# Antibody Fv variants against peptidyl-lysine N-acetyltransferase YjaB

Target sequence: MITFRTSTPADGERVVDIWRRSVDATHDFLTPQDRQAIEAEVVGFLPAAALDLALDASGRPQAFMLLDGSHMEALFVDPDARGAGVGRALVEEALRRHPDLTTDVNEQNAQAVGFYERMGFERTGRSDRDGQGRAYPLIHLRHRG

Starting Fv, numbered sequentially along its heavy (H:) and light (L:) chains: VH: QVQLQQSGPGLVKPSGTLSLTCAVSGAPMTYYSYHSWVRQSPGRGLEWIGGIKPNGSANYSPSLKSRVTMSVDQPKNQFSLHLTSVTAADTAVYYCARRFFTVEYWGQGTLVTVSS VL: DIQLTQSPSSLSVSVGDRVTITCRASQALNNRVAWYQQKPGKAPKLLLYAVKYLQSGVPSRFSGSGSGTDFTLTISSLQPEDFATYYCQHRSYVLFFGGGTKVEIK

Modelled complex:
Amino acid sequence: MITFRTSTPADGERVVDIWRRSVDATHDFLTPQDRQAIEAEVVGFLPAAALDLALDASGRPQAFMLLDGSHMEALFVDPDARGAGVGRALVEEALRRHPDLTTDVNEQNAQAVGFYERMGFERTGRSDRDGQGRAYPLIHLRHRG
Amino acid sequence: QVQLQQSGPGLVKPSGTLSLTCAVSGAPMTYYSYHSWVRQSPGRGLEWIGGIKPNGSANYSPSLKSRVTMSVDQPKNQFSLHLTSVTAADTAVYYCARRFFTVEYWGQGTLVTVSS
Amino acid sequence: DIQLTQSPSSLSVSVGDRVTITCRASQALNNRVAWYQQKPGKAPKLLLYAVKYLQSGVPSRFSGSGSGTDFTLTISSLQPEDFATYYCQHRSYVLFFGGGTKVEIK
């Protein structure tokens, strides 16, 4: 059974660990210096942030989400909890509080786009091109309720 | 410590291009960060110009979109603003800013005057 | 475009006063509303995000409320360091600032 609560500073070590484990599984490109600098910023931020947590049956956090109003800024799932529906459950919990929830996803990340569209999110727009003319915009998504 | 340092000319001729650079120290410009420019004309309020993520995603103020571009130089850990076809109405203090999740960092501001 | 109308445009107040600043949007917002403080010659400083959440290091005398089209910043007991100009901001894929409210000494 997946349960939910808001983080407190006491969750700080675990939420940083979820971030570390998620990034280490997906971000092989970072130089050691960049990885260390990003982690320093994350360690300073996440413990003090008010995060929405998804907990496993033992009460251990397995995913967290950062909301900015009705916008989902971030969603991180511990790799060991992937495939257990923890990410979906956390988004569904956020949708109960924010029926018009928004988020952004890279257009090329078809898996994430599919995930959100199957949950009822609809495309509402896309980012502009930068001065370099990059063709890979963020898709703006909004849930219809 | 994350710090933002602005550079660029403080005087631009009418019809020219305003170009500013913001150097970020203390953290790389990556994945979780959003970098923006905001300006403030004399006697007026704040106006957001645009924002950019290192993956090439940008958004620009609708009122400036036809004249503005931003870019990221990741090796130098810098981002830049270019505003073309300037007039006296573009005279303002220009600020760069970085947002990391909900935490913000701001540059010192650069007064740019558009004058012949 | 979303337009944000702040009122009042300026206030003349005394230390210890309760200060209320309003921000009205031209259409309903998703509660992605921030408040900034700016002192002369300085960059803006983020005070609150998502209507009501205080930025780290911001005193608890600052609070925010509102939904839909109407948002409020409140300073419960004005301190000498609070004389400044305050801006609301809506955050979406484009960002809009309100016109500002100058809080000055009476």
């Amino acid at each position: 059974m997946i349960t939910f609560r808001t983080s407190t500073p006491a969750d700080g070590e675990r939420v940083v660990d979820i971030w570390r484990r998620s990034v280490d599984a997906t971000h092989d490109f970072l130089t050691p210096q960049d990885r260390q600098a990003i982690e320093a910023e994350v360690v300073g931020f996440l413990p003090a942030a008010a995060l929405d947590l998804a907990l496993d049956a033992s009460g251990r956090p397995q995913a967290f989400m950062l909301l900015d109003g009705s916008h989902m800024e971030a969603l991180f799932v511990d790799p060991d909890a992937r495939g257990a529906g923890v990410g979906r459950a956390l988004v569904e919990e956020a949708l109960r509080r924010h029926p018009d929830l928004t988020t952004d996803v890279n257009e090329q990340n078809a898996q994430a786009v599919g995930f959100y569209e199957r949950m009822g999110f609809e495309r509402t727009g896309r980012s502009d091109r930068d001065g370099q003319g990059r063709a890979y915009p963020l898709i703006h998504l909004r849930h219809r309720g | 410590q994350v710090q933002l340092q602005q550079s660029g000319p403080g005087l631009v001729k009418p019809s020219g291009t305003l170009s500013l650079t913001c150097a970020v120290s203390g953290a790389p410009m990556t994945y979780y960060s959003y970098h923006s420019w905001v300006r403030q004309s004399p006697g007026r309020g704040l106006e957001w110009i645009g924002g950019i993520k290192p993956n090439g995603s940008a958004n620009y103020s609708p009122s400036l979109k036809s004249r503005v571009t931003m870019s990221v130089d990741q090796p130098k850990n810098q981002f830049s603003l270019h505003l073309t076809s300037v007039t006296a109405a573009d005279t303002a203090v220009y600020y760069c800013a970085r947002r990391f999740f909900t935490v913000e960092y701001w540059g010192q501001g650069t007064l740019v005057t558009v004058s012949s | 475009d979303i337009q944000l109308t702040q009122s009042p445009s300026s206030l003349s107040v005394s230390v210890g006063d309760r200060v209320t600043i309003t921000c009205r949007a031209s259409q309903a917002l998703n509660n992605r509303v921030a408040w900034y403080q700016q002192k002369p010659g300085k960059a803006p400083k983020l005070l609150l995000y998502a209507v009501k959440y205080l930025q780290s290091g911001v005193p608890s005398r600052f609070s925010g409320s509102g939904s839909g089209t109407d948002f409020t910043l409140t300073i419960s007991s004005l301190q000498p360091e609070d004389f400044a100009t305050y801006y609301c901001q809506h955050r979406s894929y484009v960002l809009f600032f309100g016109g500002g409210t100058k809080v000055e000494i009476k």

Nothing was assayed; every structure and effect on binding is a model's prediction.

## H:Y31D + H:A58L + L:A50D

H:Tyr31 packed on target His27, and L:Ala50 on Asp68. H:Ala58 lay against Asp128 and Asp130, bonding backbone to backbone with Asp128.

The predicted change in binding was a large decrease, and the starting design remained the baseline. No reliable pose emerged. L:Asp50 may have been repelled by Asp68, though either other mutation could have contributed.

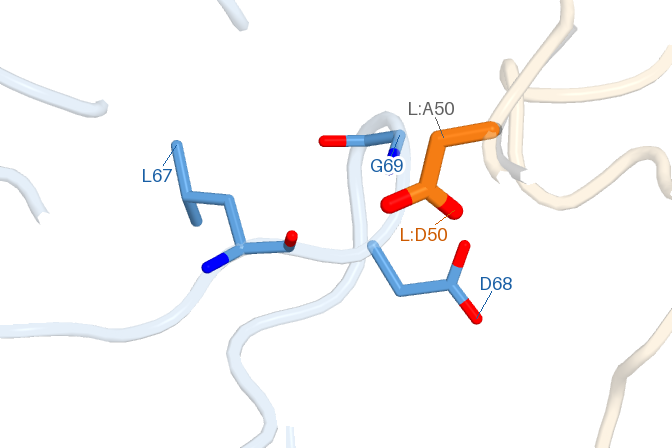
L:A50D near target Leu67, Asp68 and Gly69, overlaid on the baseline pose, with the old side chain gray, the new one orange and target residues blue. Only one of the repeated predictions is pictured each time, with dashes for its possible hydrogen bonds; the description keeps to bonds found in a majority of the models.

## H:T30M + H:F101P

H:Thr30 touched Ile38 on a target helix. In CDR-H3, H:Phe101 rested on Phe45, Leu66 and Ala74.

In prediction, the pair was a major setback, and the variant could not be placed confidently. Proline probably could not fill the hydrophobic patch that the aromatic ring had covered, although the methionine's effect was not separable.

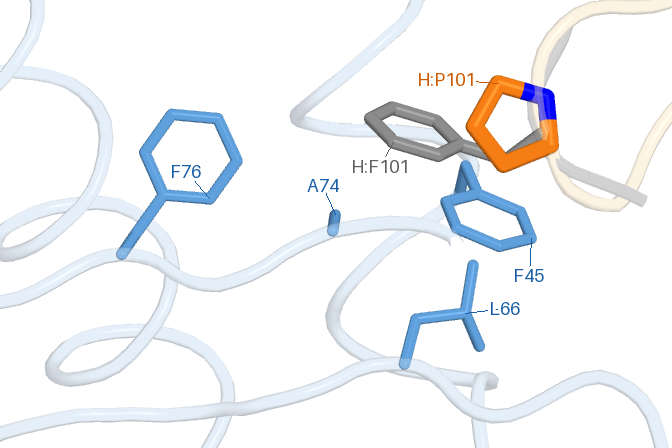
H:F101P overlaid on the baseline pose near target Phe45, Leu66, Ala74 and Phe76.

## H:Y31F + H:R99P + L:R32K

H:Tyr31 contacted His27, while H:Arg99 grazed Glu73. L:Arg32, in CDR-L1, packed on Asp68 and His71 and formed salt bridges with Asp68 and Glu73.

Carrying these mutations, the binder was expected to attach far less firmly, and its pose was uncertain. Lysine keeps the charge but lacks arginine's broad guanidinium group, so it may have bridged the acids poorly. Proline could also have distorted CDR-H3.

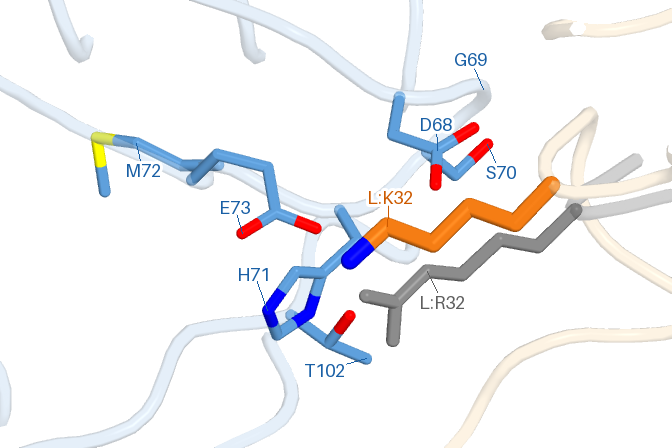
L:R32K overlaid on the baseline pose near target Asp68, His71 and Glu73.

## H:Y60R + H:V103P

H:Tyr60, in CDR-H2, packed on Asp128 and made backbone-mediated hydrogen bonds with Asp128 and Arg129. H:Val103, in CDR-H3, touched Phe45.

Tighter binding was computed, and this variant became the baseline. H:Arg60 formed a salt bridge with Asp128, H:Pro103 kept the Phe45 contact, and L:Tyr93 gained a hydrogen bond to Asp104. H:Tyr32 lost its packing on Trp19, H:Ser57 its bond to Leu138, and H:Asn59 its contact with Ser127. Arginine plausibly suited the acidic target loop, and proline may have stiffened CDR-H3, but neither was tested alone.

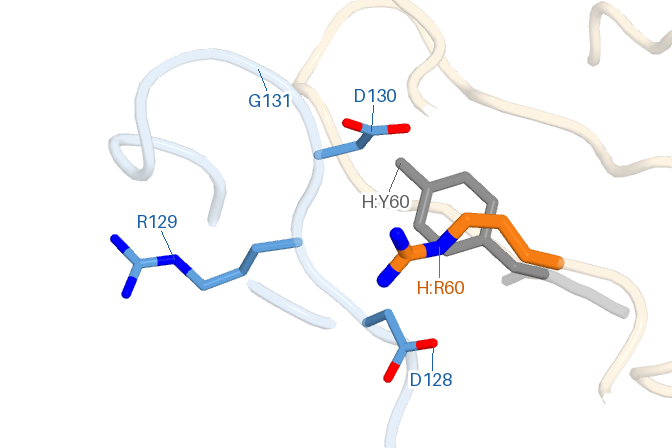
H:Y60R beside target Asp128, Arg129, Asp130 and Gly131.

## H:I52H + H:R98Y + L:N31W

H:Ile52 packed on Asp130, H:Arg98 paired with Glu41 through a salt bridge, and L:Asn31 only brushed Gly69.

Predicted binding fell sharply, leaving no dependable pose. Tyrosine could not replace the charge facing Glu41, and tryptophan may have crowded the loop around Gly69. The individual effects remained unresolved.

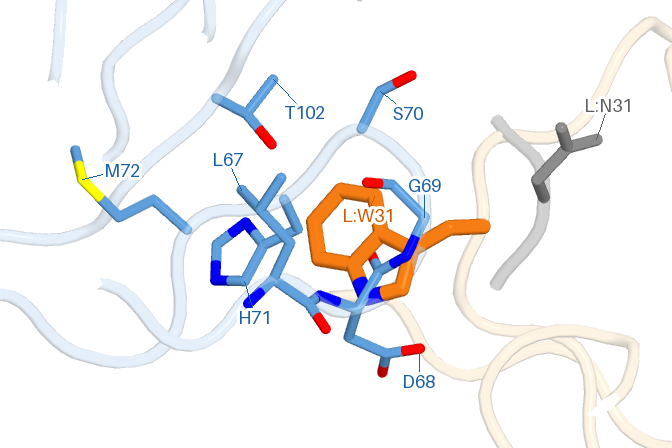
L:N31W overlaid on the baseline pose near target Asp68, Gly69 and Ser70.

## H:F100W + H:F101V + L:Y53M

H:Phe100 lay along helical Ile38, Glu41, Val42 and Phe45, with H:Phe101 on Phe45, Leu66 and Ala74. L:Tyr53 touched the target's Ala50.

The modelled result was a severe setback, without a trustworthy pose. All the replacements were hydrophobic, suggesting that shape also mattered: tryptophan may have been too bulky and valine too short.

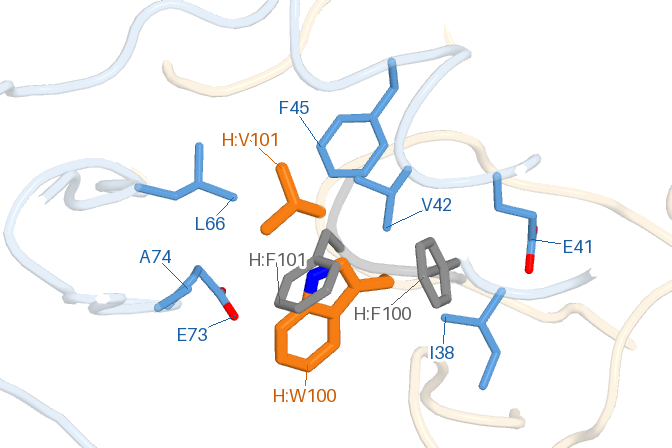
H:F100W + H:F101V overlaid on the baseline pose near target Ile38, Glu41, Val42, Phe45 and Leu66.

## H:S57K + H:F101N

H:Ser57, in CDR-H2, hydrogen-bonded to Ser127 and the Tyr136 backbone. H:Phe101 covered Phe45, Leu66 and Ala74.

With this pair, the binder was predicted to hold much less firmly, and no convincing placement was found. Polar asparagine was probably a poor match for the hydrophobic patch, and lysine may have been too long for serine's niche.

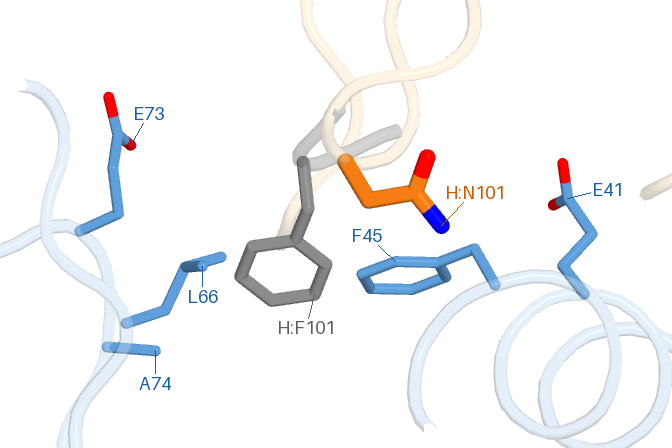
H:F101N overlaid on the baseline pose near target Phe45, Leu66 and Ala74.

## H:N55D + L:Y53K + L:S92N

H:Asn55 lightly touched Asn106, Ala135 and Tyr136. L:Tyr53 packed on target Ala50, and L:Ser92 had no consistent contact.

Computed binding was essentially unaltered, so the baseline stood. H:Asp55 stayed marginal, now also brushing Arg134, and L:Asn92 made no lasting contact. L:Lys53 exchanged the packing for a hydrogen bond to the Leu67 backbone, while the L:Ala50 backbone bonded to Asp68. These peripheral positions appeared tolerant, although opposing effects could have cancelled.

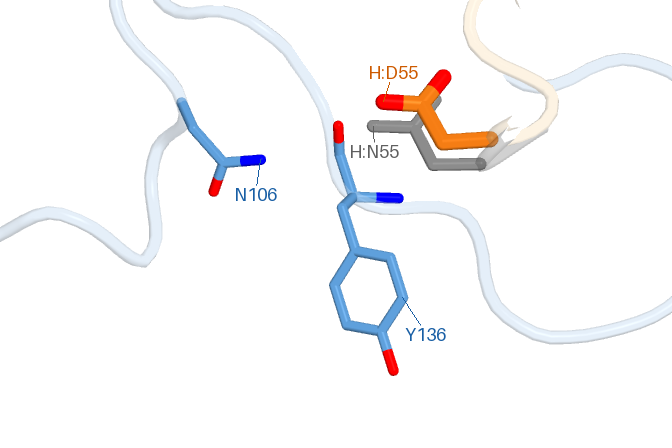
H:N55D beside target Asn106 and Tyr136.

## H:F100L + L:N30P

H:Phe100 spanned Ile38, Glu41, Val42 and Phe45. L:Asn30, in CDR-L1, bonded backbone to backbone with Ser70.

The prediction was a large decrease in binding. H:Leu100 retained only Glu41, and L:Pro30 merely grazed Ser70, though the H:Pro54 backbone gained a bond to Arg134. Leucine apparently covered too little of the helix, and proline, lacking an amide hydrogen, likely disrupted the backbone pairing.

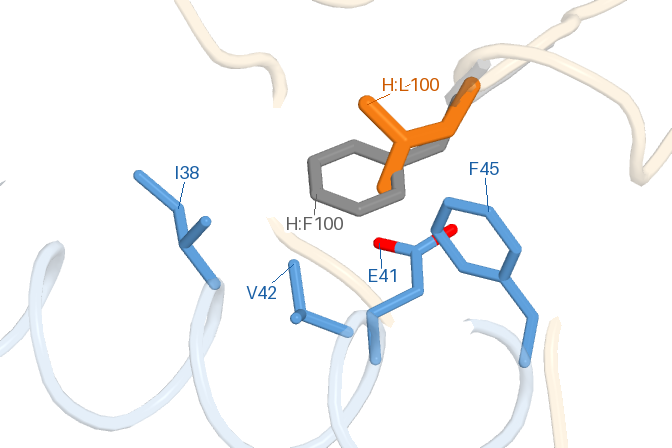
H:F100L against target Ile38, Glu41, Val42 and Phe45.

## H:S57L + L:Y93L

H:Ser57 bonded to Ser127 and Tyr136. L:Tyr93, in CDR-L3, packed on the strand residues Asp104 and His140 and hydrogen-bonded to Asp104.

The pair amounted to a predicted setback. H:Leu57 only packed on Ser127, and L:Leu93 lost steady contact with the target. H:Tyr32 left Phe76, H:Gly56 lost its bond to Asp130, and H:Lys65 its salt bridge with Asp128. New contacts from H:Tyr31 and H:Asn55 to Tyr136, and H:Pro54 to Arg134, evidently did not compensate. Both sites probably needed side chains able to hydrogen-bond.

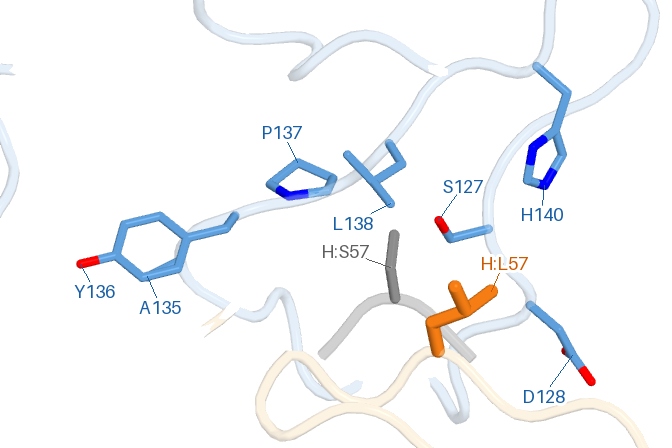
H:S57L near target Ser127, Tyr136 and Leu138.

## H:K53D + L:Y93H + L:L95S

H:Lys53, in CDR-H2, packed on Leu138. L:Tyr93 rested on Asp104 and His140, bonding to the former, while L:Leu95 had no stable contact.

Carrying these mutations, the binder was expected to attach more firmly, and the variant became the baseline. L:His93 kept the packing and hydrogen-bonded to both Asp104 and His140. H:Asp53 still touched Leu138, and L:Ser95 remained unengaged.

Elsewhere, H:Val2 reached Glu41, H:Tyr31 reached Ile38, and H:Tyr32 packed on Trp19 again. Contacts from H:Pro28 to Ala37, H:Thr30 to Ile38 and H:Gly56 to Asp130 disappeared. Histidine's ability to donate and accept hydrogen bonds offered a plausible explanation, but its contribution was not isolated.

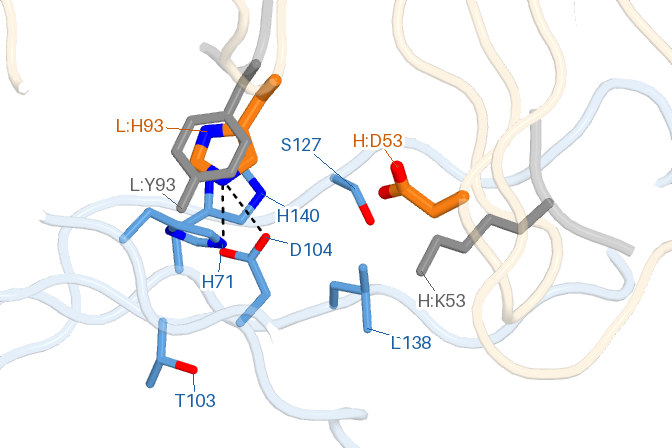
L:Y93H + H:K53D with target Asp104, Ser127, Leu138 and His140.

## H:Y32I + H:P103F

H:Tyr32, in CDR-H1, hydrogen-bonded to Trp19 and packed among Trp19, Ile38 and Phe76. H:Pro103 touched Phe45.

Weaker binding was computed. H:Ile32 scarcely reached Trp19, whereas H:Phe103 kept the Phe45 contact. H:Asp53 bonded to Ser127 in place of H:Ser57, H:Asn59 packed on Ser127, and H:Asn55 bonded to Asn106. Losing tyrosine's ring and hydroxyl from an aromatic pocket seemed the likelier cause.

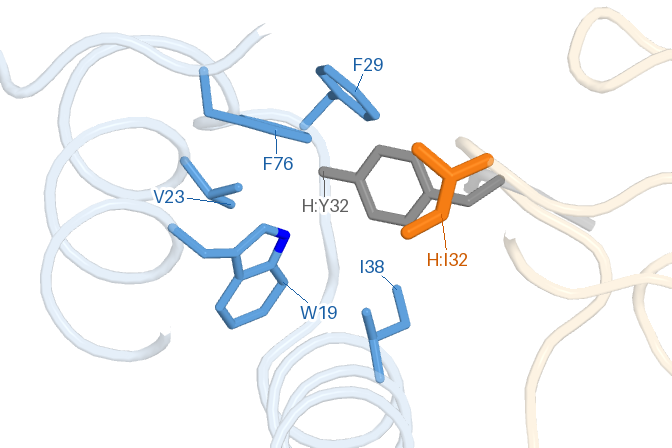
H:Y32I near target Trp19, Ile38 and Phe76.

## H:Y31I + L:N31S

H:Tyr31, in CDR-H1, packed on Phe29 and Ile38, and L:Asn31 skimmed Asp68 and Gly69.

Predicted binding showed no appreciable change, and the baseline was kept. Both replacements preserved those contacts, though H:Ser57 lost its bond to Tyr136. Aliphatic bulk apparently sufficed against Phe29 and Ile38.

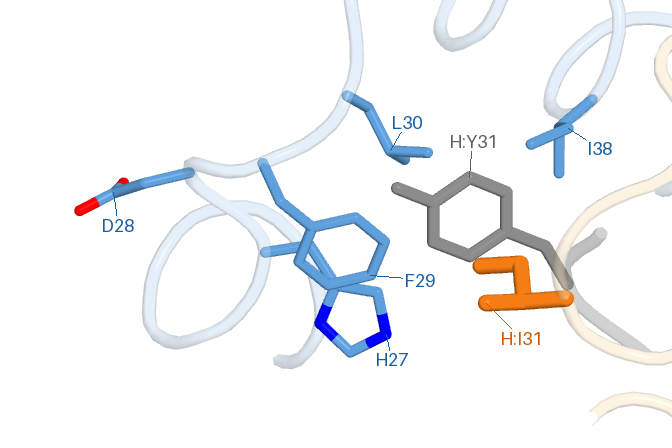
H:Y31I beside target Phe29 and Ile38.

## H:T30N + H:P103A + L:N30S

H:Thr30 no longer had a steady contact, H:Pro103 packed on Phe45, and L:Asn30 paired with the Ser70 backbone.

The model indicated a setback. H:Asn30 touched Ile38, H:Ala103 stayed on Phe45, and L:Ser30 kept the backbone pairing and bonded further to Ser70. H:Pro28 shifted from Ile38 to Ala37, and L:Arg91 gained a salt bridge with Asp68, while H:Tyr31 left Ile38 and H:Val2 left Glu41. The contacts did not clearly explain the decline; losing proline's rigidity was one possibility.

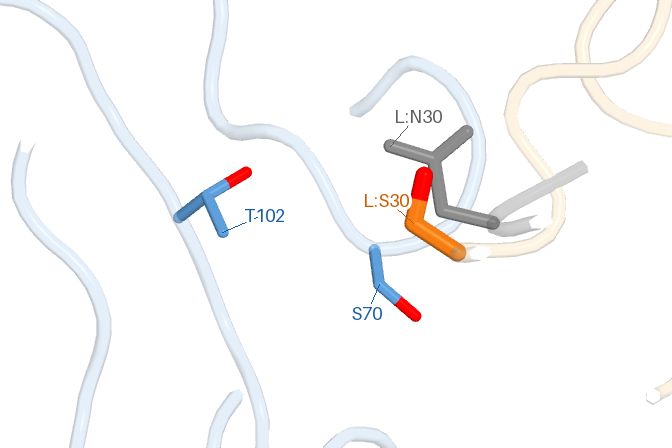
L:N30S near target Ser70 and Thr102.

## The best design and what YjaB favored

The best design carried H:K53D + H:Y60R + H:V103P + L:Y93H + L:L95S. It had a confidently modelled interface and was predicted to bind better than the start.

Final sequence: VH: QVQLQQSGPGLVKPSGTLSLTCAVSGAPMTYYSYHSWVRQSPGRGLEWIGGIDPNGSANRSPSLKSRVTMSVDQPKNQFSLHLTSVTAADTAVYYCARRFFTPEYWGQGTLVTVSS VL: DIQLTQSPSSLSVSVGDRVTITCRASQALNNRVAWYQQKPGKAPKLLLYAVKYLQSGVPSRFSGSGSGTDFTLTISSLQPEDFATYYCQHRSHVSFFGGGTKVEIK

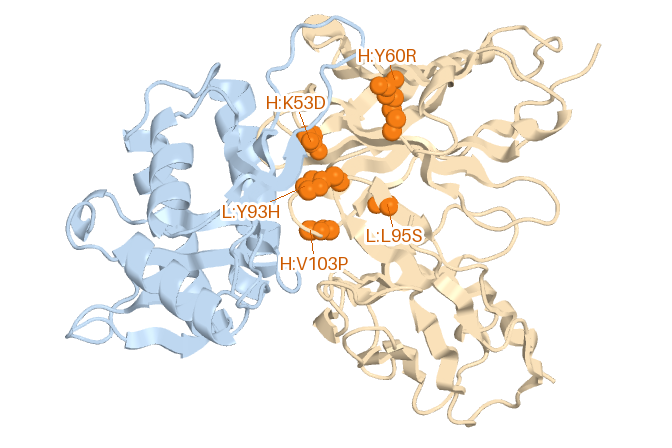
The final complex, with the target pale blue, the binder pale orange and side chains that differ from the start as orange spheres.

Because mutations always came in groups, each preference is an inference. The predictions favored an aromatic core: H:Phe100 along the Ile38–Val42 helix face, H:Phe101 on Phe45, Leu66 and Ala74, and H:Tyr32 against Trp19 and Phe76. Proline suited H:103 beside Phe45, and H:31 accepted tyrosine or isoleucine.

Around that core, they favored positive charge facing the target's acids: H:Arg60 and H:Lys65 at Asp128, H:Arg98 at Glu41, H:Arg99 at Glu73, and L:Arg32 at Asp68 and Glu73. Polar sites favored small H:Ser57 by Ser127 and L:His93 by Asp104 and His140.

The predictions argued against replacing the core aromatics, removing those arginines, or putting leucine at H:57 or L:93. An acid at L:50, tryptophan at L:31, and proline at L:30, where the backbone paired with Ser70, also looked best avoided.